# Side-chain replacements in a minibinder against a nucleoside 2-deoxyribosyltransferase domain protein

The target was a nucleoside 2-deoxyribosyltransferase domain-containing protein from Actinomycetes: MRYVEAPEEHDGHGGLCVFLAGGISDCPDWQKIATAALDDLDITVFNPRRNNFPLHDPNAEAAQVGWEYRHLRRANLVMFWFPDSPTNHQPIALYELGTLVGQGSASFIVGTDPGYVRRTNAVTQLSLACPDLHVHTTLEDTIEACRTAVRASR

The starting design was a 66-residue minibinder: SAERERLNRRMRLYAEAFEESLEQGKVNDFFYRIFIDALEDEDLDEETVALIERLRRRYEELKRRQ

Predicted structure:
Amino acid sequence: MRYVEAPEEHDGHGGLCVFLAGGISDCPDWQKIATAALDDLDITVFNPRRNNFPLHDPNAEAAQVGWEYRHLRRANLVMFWFPDSPTNHQPIALYELGTLVGQGSASFIVGTDPGYVRRTNAVTQLSLACPDLHVHTTLEDTIEACRTAVRASR
Amino acid sequence: SAERERLNRRMRLYAEAFEESLEQGKVNDFFYRIFIDALEDEDLDEETVALIERLRRRYEELKRRQ
């Protein structure tokens, strides 16, 4: 596995690229778990989560948004996970999901923790827009679906 | 806080993109619900709240035409 973490730019390697989309601030580091669980695959993982984001630099936010925009479009598969968080309802991740659903061209996997506060709203809207989409309820099942999708793409 | 400012900057960026789609007459309940829920759920500053409330008025107006 190749690992690309923001703000590092993907070097254009032609392997299958998986983007880890979902809650970061005030959320468990599920991206670390997913990265470890995908390590045996011949893929590139894009992780937007970084431990040392320079919060006081407004240029860093613009660069991060640009990085996420480019790598979401570069990814062959986007794995969405919505962890339970008492303080972060993950509206930005929901917006990203809605954008990809509306475009109709991206391959994606979606999972939500059963305790995620906006789960019912997200699942209801997805069932209307994508009736065949299964929304997983554990990170483990979401990762396994991602692994299956990667294998099917080979 | 810096995290609060970061959230508000992103919310405004996406709200402005949604406003542009409303000016083209596009109505999308999924995106609209995200912004409306954020008014209650998130720590939004006055600028972000004002923008979302403007979106609400425009959205409701467009819905009545359909």
């Amino acid at each position: 596995m190749r690992y690309v973490e923001a703000p590092e730019e993907h070097d254009g390697h032609g392997g299958l690229c998986v983007f880890l989309a979902g809650g970061i601030s005030d959320c468990p580091d599920w991206q670390k778990i997913a990265t470890a669980a995908l390590d045996d695959l011949d893929i590139t993982v894009f992780n937007p989560r970084r431990n040392n984001f320079p919060l006081h630099d407004p240029n860093a936010e613009a660069a991060q948004v640009g990085w996420e925009y480019r790598h979401l479009r570069r990814a062959n598969l986007v794995m969405f996970w919505f962890p339970d968080s008492p303080t972060n309802h993950q509206p930005i991740a929901l917006y990203e999901l809605g954008t990809l659903v509306g475009q109709g061209s991206a391959s994606f996997i979606v999972g939500t923790d059963p305790g995620y506060v906006r789960r019912t709203n997200a699942v209801t809207q997805l069932s209307l827009a994508c009736p065949d989409l299964h929304v997983h309820t554990t990170l483990e099942d979401t990762i396994e679906a991602c692994r299956t999708a990667v294998r099917a793409s080979r | 806080s810096a995290e609060r400012e970061r959230l508000n900057r992103r919310m405004r960026l996406y709200a402005e993109a949604f406003e542009e789609s409303l000016e083209q007459g596009k109505v999308n309940d999924f995106f609209y619900r995200i912004f409306i829920d954020a008014l209650e759920d998130e720590d939004l500053d006055e600028e972000t709240v004002a923008l979302i409330e403007r979106l609400r008025r425009r959205y409701e107006e467009l819905k009545r035409r359909q």

The site centred on a largely hydrophobic helical stretch of the target, comprising Pro91, Ile92, Leu94, Tyr95, Gly98 and Thr99. Around it lay the acidic Glu61 and Glu68, on another helix, and the loop residues His89 and Arg118. The binder's first helix spanned the acidic patch and Ile92, while its second covered Leu94 to Thr99 and reached Arg118.

All structures and changes in binding described here were computed, not measured. Each trial modified the best design so far, called the reference, and was compared with it.

## The hydrophobic centre and its flanking loops

In trial 1, binding to the target under F31Y and E42Y was predicted to be impaired. The binder's Phe31 had rested on target Tyr95, Gly98 and Thr99, and its loop residue Glu42 on His89 and Pro91. An added hydroxyl may have been hard to bury at position 31, or a ring too bulky at 42, but the variant could not be placed reliably enough to tell.

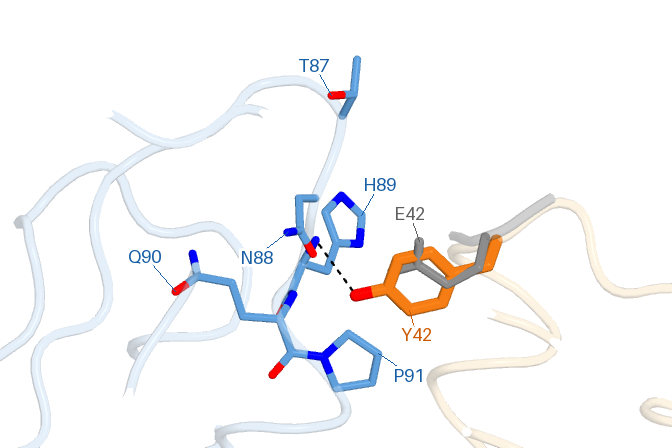
E42Y beside target Thr87 to Pro91, with the old side chain in gray, the new in orange and the target's residues in blue. The close-ups each come from a single predicted structure, whose polar contacts are dashed; the text follows the consensus of the predictions, so the two can differ.

Trial 2 combined L13D with F30N, and the computed outcome was a less stable complex. Binder Leu13 had covered target Val65, while Phe30 lay against Leu94, Gly98 and Gln125. No dependable model emerged, but both replacements put polar groups where nonpolar ones had been, probably making burial more costly.

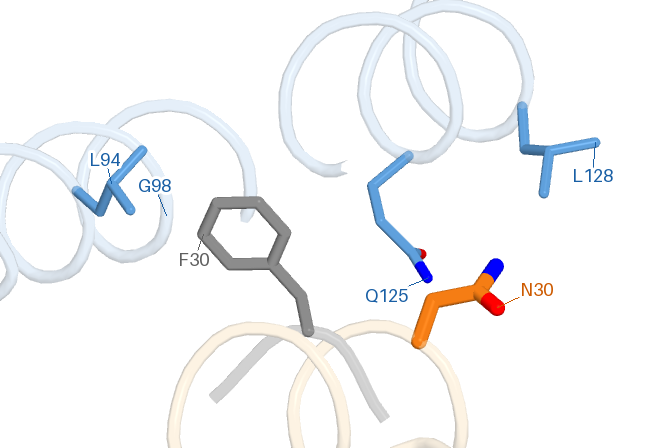
F30N laid onto the earlier pose, with target Leu94, Gly98, Gln125 and Leu128.

The binder bearing E3D and F30I, in trial 3, was predicted to hold the target less well than the reference. Its Glu3 had hydrogen-bonded to target Ser25 and contacted Leu55. The new geometry was uncertain, although a branched isoleucine at position 30 would plausibly cover target Gly98 less well than a flat ring.

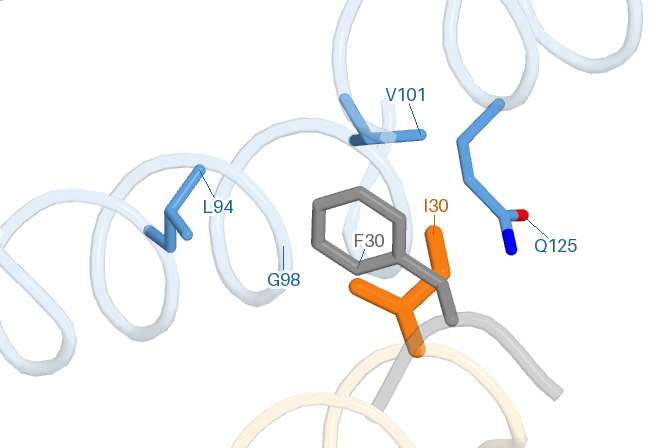
F30I with target Leu94, Gly98, Val101 and Gln125.

Under Y14L and D37K, in trial 4, predicted binding weakened. Binder Tyr14 had lain against target Ile92 and Tyr95, and Asp37 had formed a salt bridge with target Arg118. Either the lost ring or a lysine facing a like charge could have been responsible, and the variant's position remained unresolved.

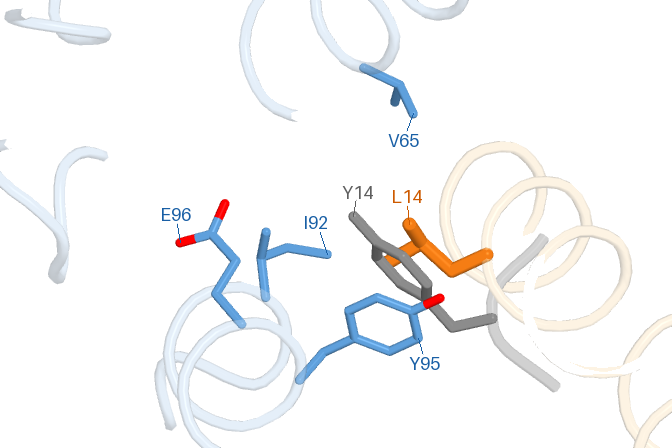
Y14L with target Val65, Ile92, Tyr95 and Glu96.

In trial 5, E3M and E42R left the modelled stability of the complex about the same. Met3 only grazed target Ser25, and Arg42 exchanged His89 and Pro91 for a marginal contact with Thr87. Elsewhere, binder Tyr14 gained a hydrogen bond to target Glu68, while Arg10 and Leu13 lost target Val65. Neither binder glutamate appeared essential, but the starting design remained the reference.

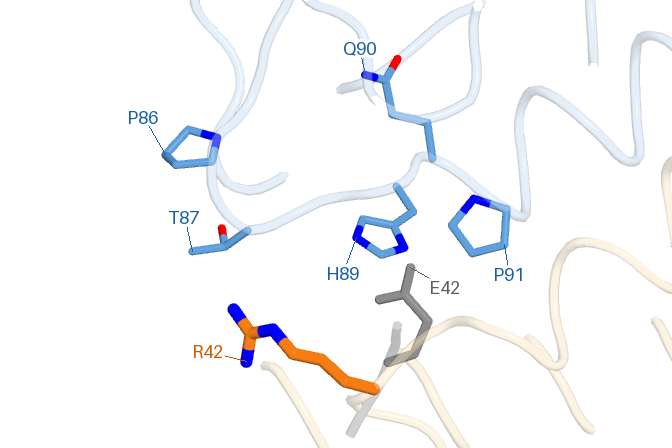
E42R with target Pro86, Thr87, His89, Gln90 and Pro91.

## The charged borders

With R10N and Y14A, the binder of trial 6 was expected to bind less well than the reference. Its Arg10 had formed salt bridges with target Glu61 and Glu68 while lying along Val65 and Ile92. The variant had no trustworthy placement, perhaps because asparagine lacks that charge and reach, and alanine cannot fill the space of a tyrosine.

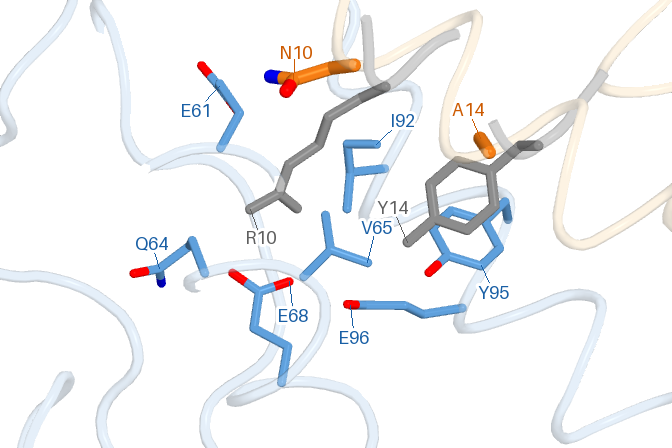
R10N and Y14A with target Glu61, Val65, Glu68, Ile92 and Tyr95.

In trial 7, binding under R9A and Y14S was computed to be impaired. Binder Arg9 had leaned on target Glu61 without a salt bridge. Although the new arrangement was unclear, a small polar serine would presumably leave target Ile92 and Tyr95 less covered, and the lost positive charge may also have mattered.

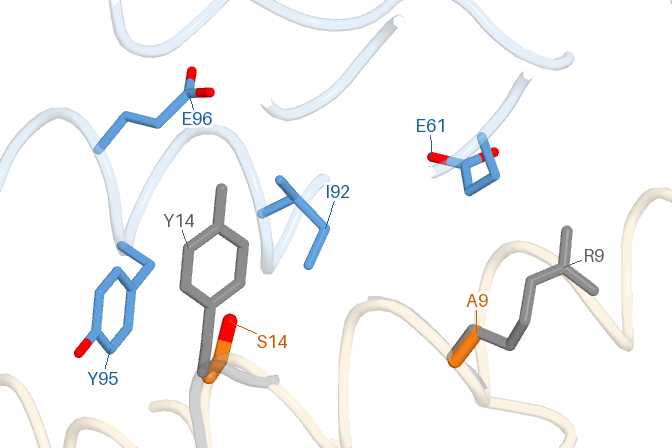
Y14S and R9A laid onto the earlier pose, with target Glu61, Ile92, Tyr95 and Glu96.

Trial 8 made the single replacement D41N, which was predicted to destabilize the complex. At the end of the binder's second helix, Asp41 had touched target His89 and formed a salt bridge with Arg118. Asparagine is similar in size but neutral, so the charge was probably what mattered, though no reliable structure supported this inference.

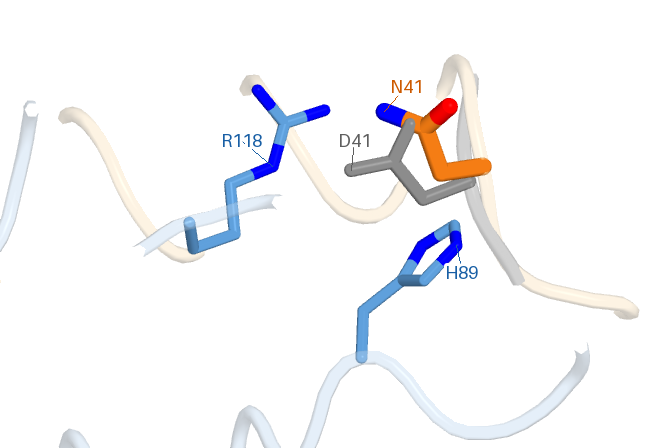
D41N laid onto the earlier pose, with target His89 and Arg118.

The binder carrying R10W and F30D, in trial 9, had a lower predicted affinity than the reference. Tryptophan could not pair ionically with target Glu61 and Glu68, and aspartate brought a charge to the position facing Leu94 and Gly98. Either mismatch might explain why the variant found no convincing fit.

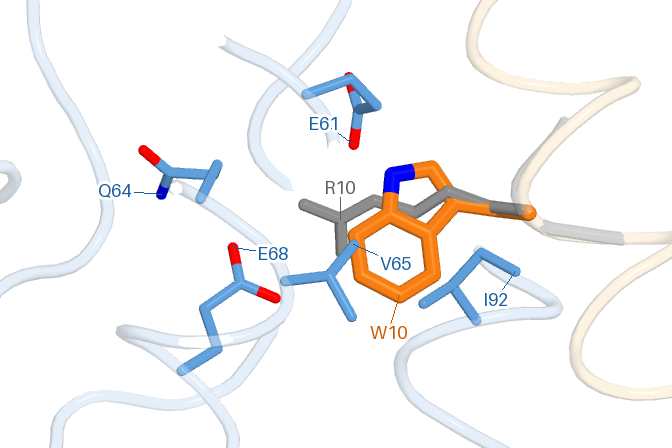
R10W laid onto the earlier pose, with target Glu61, Gln64, Val65, Glu68 and Ile92.

Under Y14A and D41S, in trial 10, modelled binding declined. The replacements removed the ring that had met target Ile92 and Tyr95 and the carboxylate that had met Arg118, and the complex was poorly defined. Every variant lacking Tyr14 had fared worse, but each carried a second replacement, so its importance remained an inference.

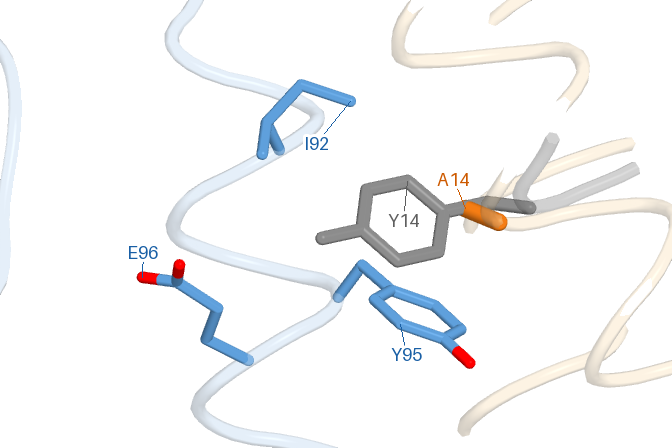
Y14A with target Ile92, Tyr95 and Glu96.

## The periphery of the interface

In trial 11, E3D and R58K were predicted to stabilize the complex, and the variant became the reference. The contacts did not readily explain this. Asp3 gave up target Ser25 and Leu55 and sat near the like-charged Asp26, while position 58, on the third helix, made no lasting contact before or after. Binder Asp41 gained a backbone hydrogen bond with target His89, but Leu13 lost target Val65. The tolerance of E3D here suggested that F30I had been the liability in trial 3.

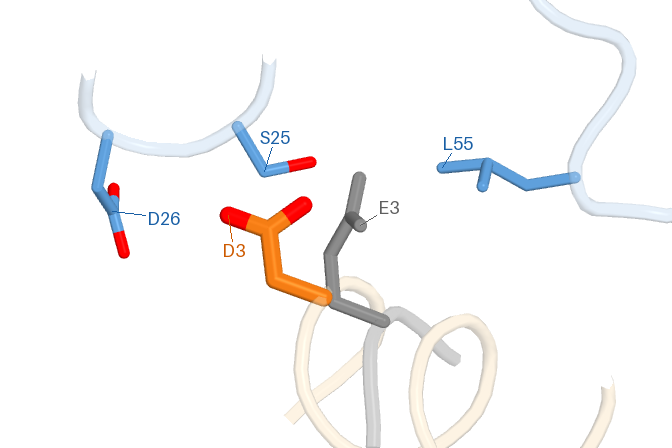
E3D with target Ser25, Asp26 and Leu55.

The binder bearing N28T, in trial 12, was predicted to hold the target far better than the reference, and replaced it. Asn28, in the loop between the first two helices, had made no persistent contact, and Thr28 only brushed target Gly98, Val101 and Gln103. Elsewhere, binder Met11 met target Ile92, Phe18 met Tyr95, and Tyr14 hydrogen-bonded to Glu68. Binder Ile34 left target Tyr95, and hydrogen bonds from Asp37 to Asn121 and from Asp41 to His89 disappeared. The β-branched threonine may therefore have acted mainly by shaping the loop and reseating the helices.

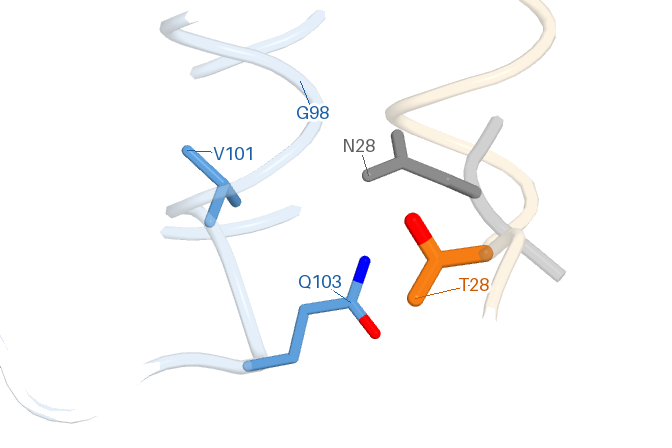
N28T with target Gly98, Val101 and Gln103, the old binder laid onto the new pose.

## The surface around target Tyr95

In trial 13, binding under F31L and I34V was predicted to be severely impaired. Leu31 still reached target Tyr95, Gly98 and Thr99, but Val34 kept only Leu94, losing Ala122 and Gln125. Binder Lys26 also lost its backbone hydrogen bond with target Gln103, and Phe30 and Ala38 parted from target Ala129 and Arg118, respectively. Hydrophobicity alone seemed insufficient, as the smaller pair apparently loosened the whole second helix.

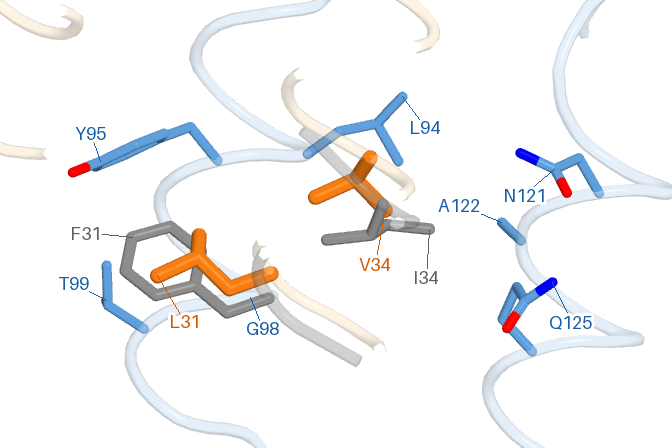
F31L and I34V with target Leu94, Tyr95, Gly98, Thr99, Ala122 and Gln125.

Trial 14 introduced S21D, which left the computed stability essentially unchanged. Ser21, on the first helix, had not engaged the target consistently, whereas Asp21 hydrogen-bonded to target Tyr95. Binder Arg6 and Leu13 gained target Glu61 and Val65, respectively, while Arg10 lost Ile92. The cost of partly desolvating a carboxylate may have offset the new bond, and the reference was retained.

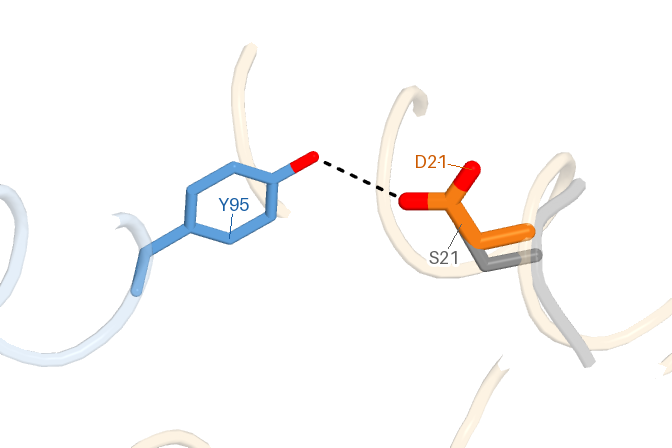
S21D with target Tyr95.

With F35D, the binder of trial 15 was expected to bind far less well than the reference. Phe35, on the second helix, had rested against target Tyr95, and the variant could not be positioned with any certainty. This lone replacement implied that the aromatic contact was important, that a charge was poorly tolerated there, or both.

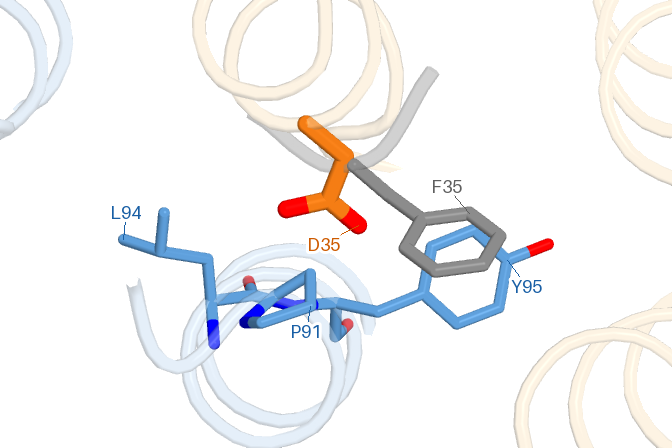
F35D with target Pro91, Leu94 and Tyr95.

## The helical faces from target Pro91 to Ala129

Under R33N and L39H, in trial 16, predicted binding fell sharply. Position 33 remained at the fringe of target Gln125, and His39 lost the faint contact that leucine had made with Pro91. Binder Met11 and Ala38 also left target Ile92 and Arg118, respectively. These modest changes hardly explained so large a loss. Both new residues favor helices less than those they replaced, so the second helix itself may have suffered.

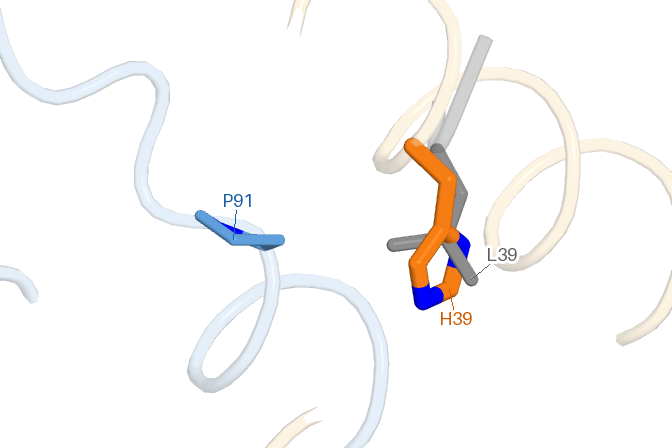
L39H with target Pro91.

In trial 17, M11L and S21D gave a more stable predicted complex, which became the reference. Leu11 kept target Pro91 but not Ile92, and Asp21 only skimmed Tyr95. As in trial 14, binder Arg6 and Leu13 gained target Glu61 and Val65. Because S21D alone had been neutral, the gain pointed to M11L, by itself or together with Asp21. The contacts offered no clear reason, though the less flexible leucine may have been easier to order against Pro91.

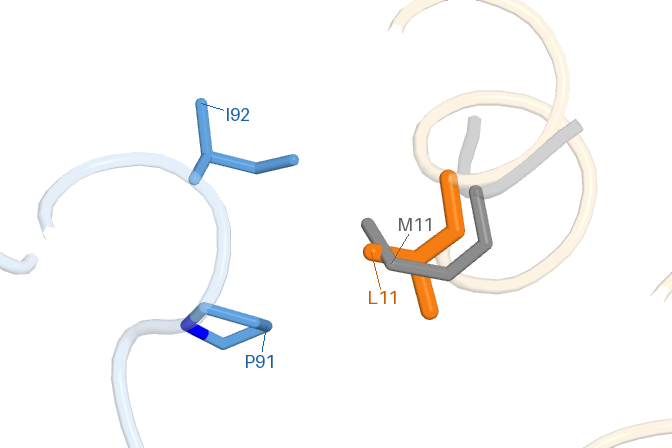
M11L with target Pro91 and Ile92.

The binder bearing R10K and L11Y, in trial 18, was predicted to hold the target about as well as the reference, and was not carried forward. Lys10 preserved the salt bridges with target Glu61 and Glu68 and added Val65, while Tyr11 stayed on Pro91. Binder Ala17, Phe18 and Asp21 gained contacts with target Tyr95 without evident benefit. Position 10 thus seemed to need a long, positive side chain rather than arginine specifically.

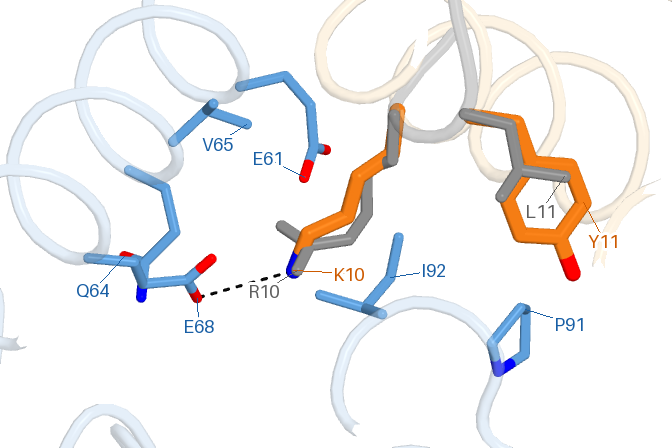
R10K and L11Y with target Glu61, Val65, Glu68, Pro91 and Ile92.

In trial 19, binding under F18D and F30M was computed to be greatly impaired. Phe18 had scarcely reached target Tyr95, whereas Asp18 hydrogen-bonded to it and formed a salt bridge with Arg73. Met30 kept target Val101, Gln125, Leu126 and Ala129 but lost Leu97 and Gly98, and the backbone hydrogen bond between binder Lys26 and target Gln103 disappeared. The new polar contacts may have failed to compensate for the ring at position 30, although Asp18 could have carried its own cost.

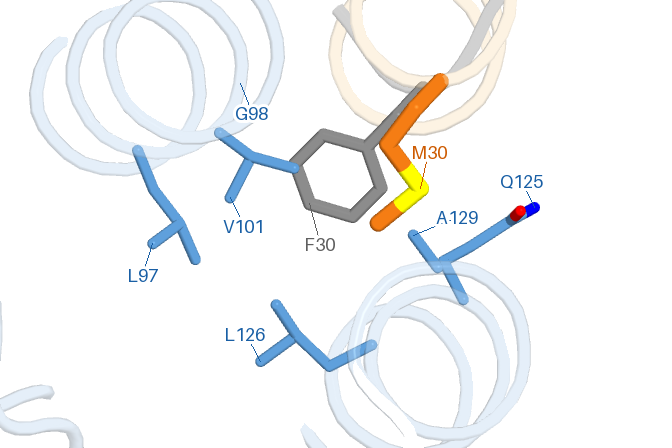
F30M with target Leu97, Gly98, Val101, Gln125, Leu126 and Ala129.

## The interface as a whole

The best design came from trial 17 and carried E3D, M11L, S21D, N28T and R58K. It was predicted to bind far better than the starting design, and its interface was modelled with confidence.

Its sequence was: SADRERLNRRLRLYAEAFEEDLEQGKVTDFFYRIFIDALEDEDLDEETVALIERLRRKYEELKRRQ

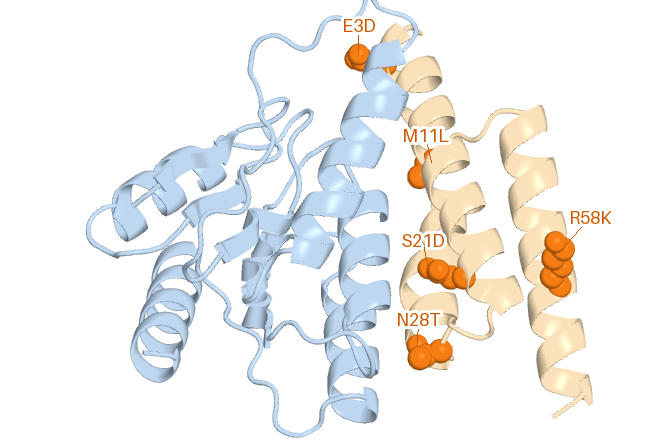
The whole final complex, with the target in pale blue, the binder in pale orange and the side chains that differ from the start as orange spheres.

The predictions favored large hydrophobic side chains along the binder's second helix: Phe30 between target Gly98 and Leu126, Phe31 and Phe35 against Tyr95, and Ile34 between Leu94 and Ala122. On the first helix, they favored Tyr14, which covered target Val65, Ile92 and Tyr95 while hydrogen-bonding to Glu68, and a leucine at position 11 against Pro91. Of these positions, only 35 was tested alone.

At the borders, the predictions favored complementary charge, with binder Arg6 facing target Glu61, arginine or lysine at position 10 facing Glu61 and Glu68, and Asp41 facing Arg118. Threonine at loop position 28 was strongly favored despite little direct contact, whereas positions 3, 21 and 42 were more permissive. The models argued against shrinking the central side chains or making them polar, against neutralizing the salt bridges at positions 10 and 41, and, more tentatively, against weakening the second helix. An added polar contact was not in itself enough to improve predicted binding.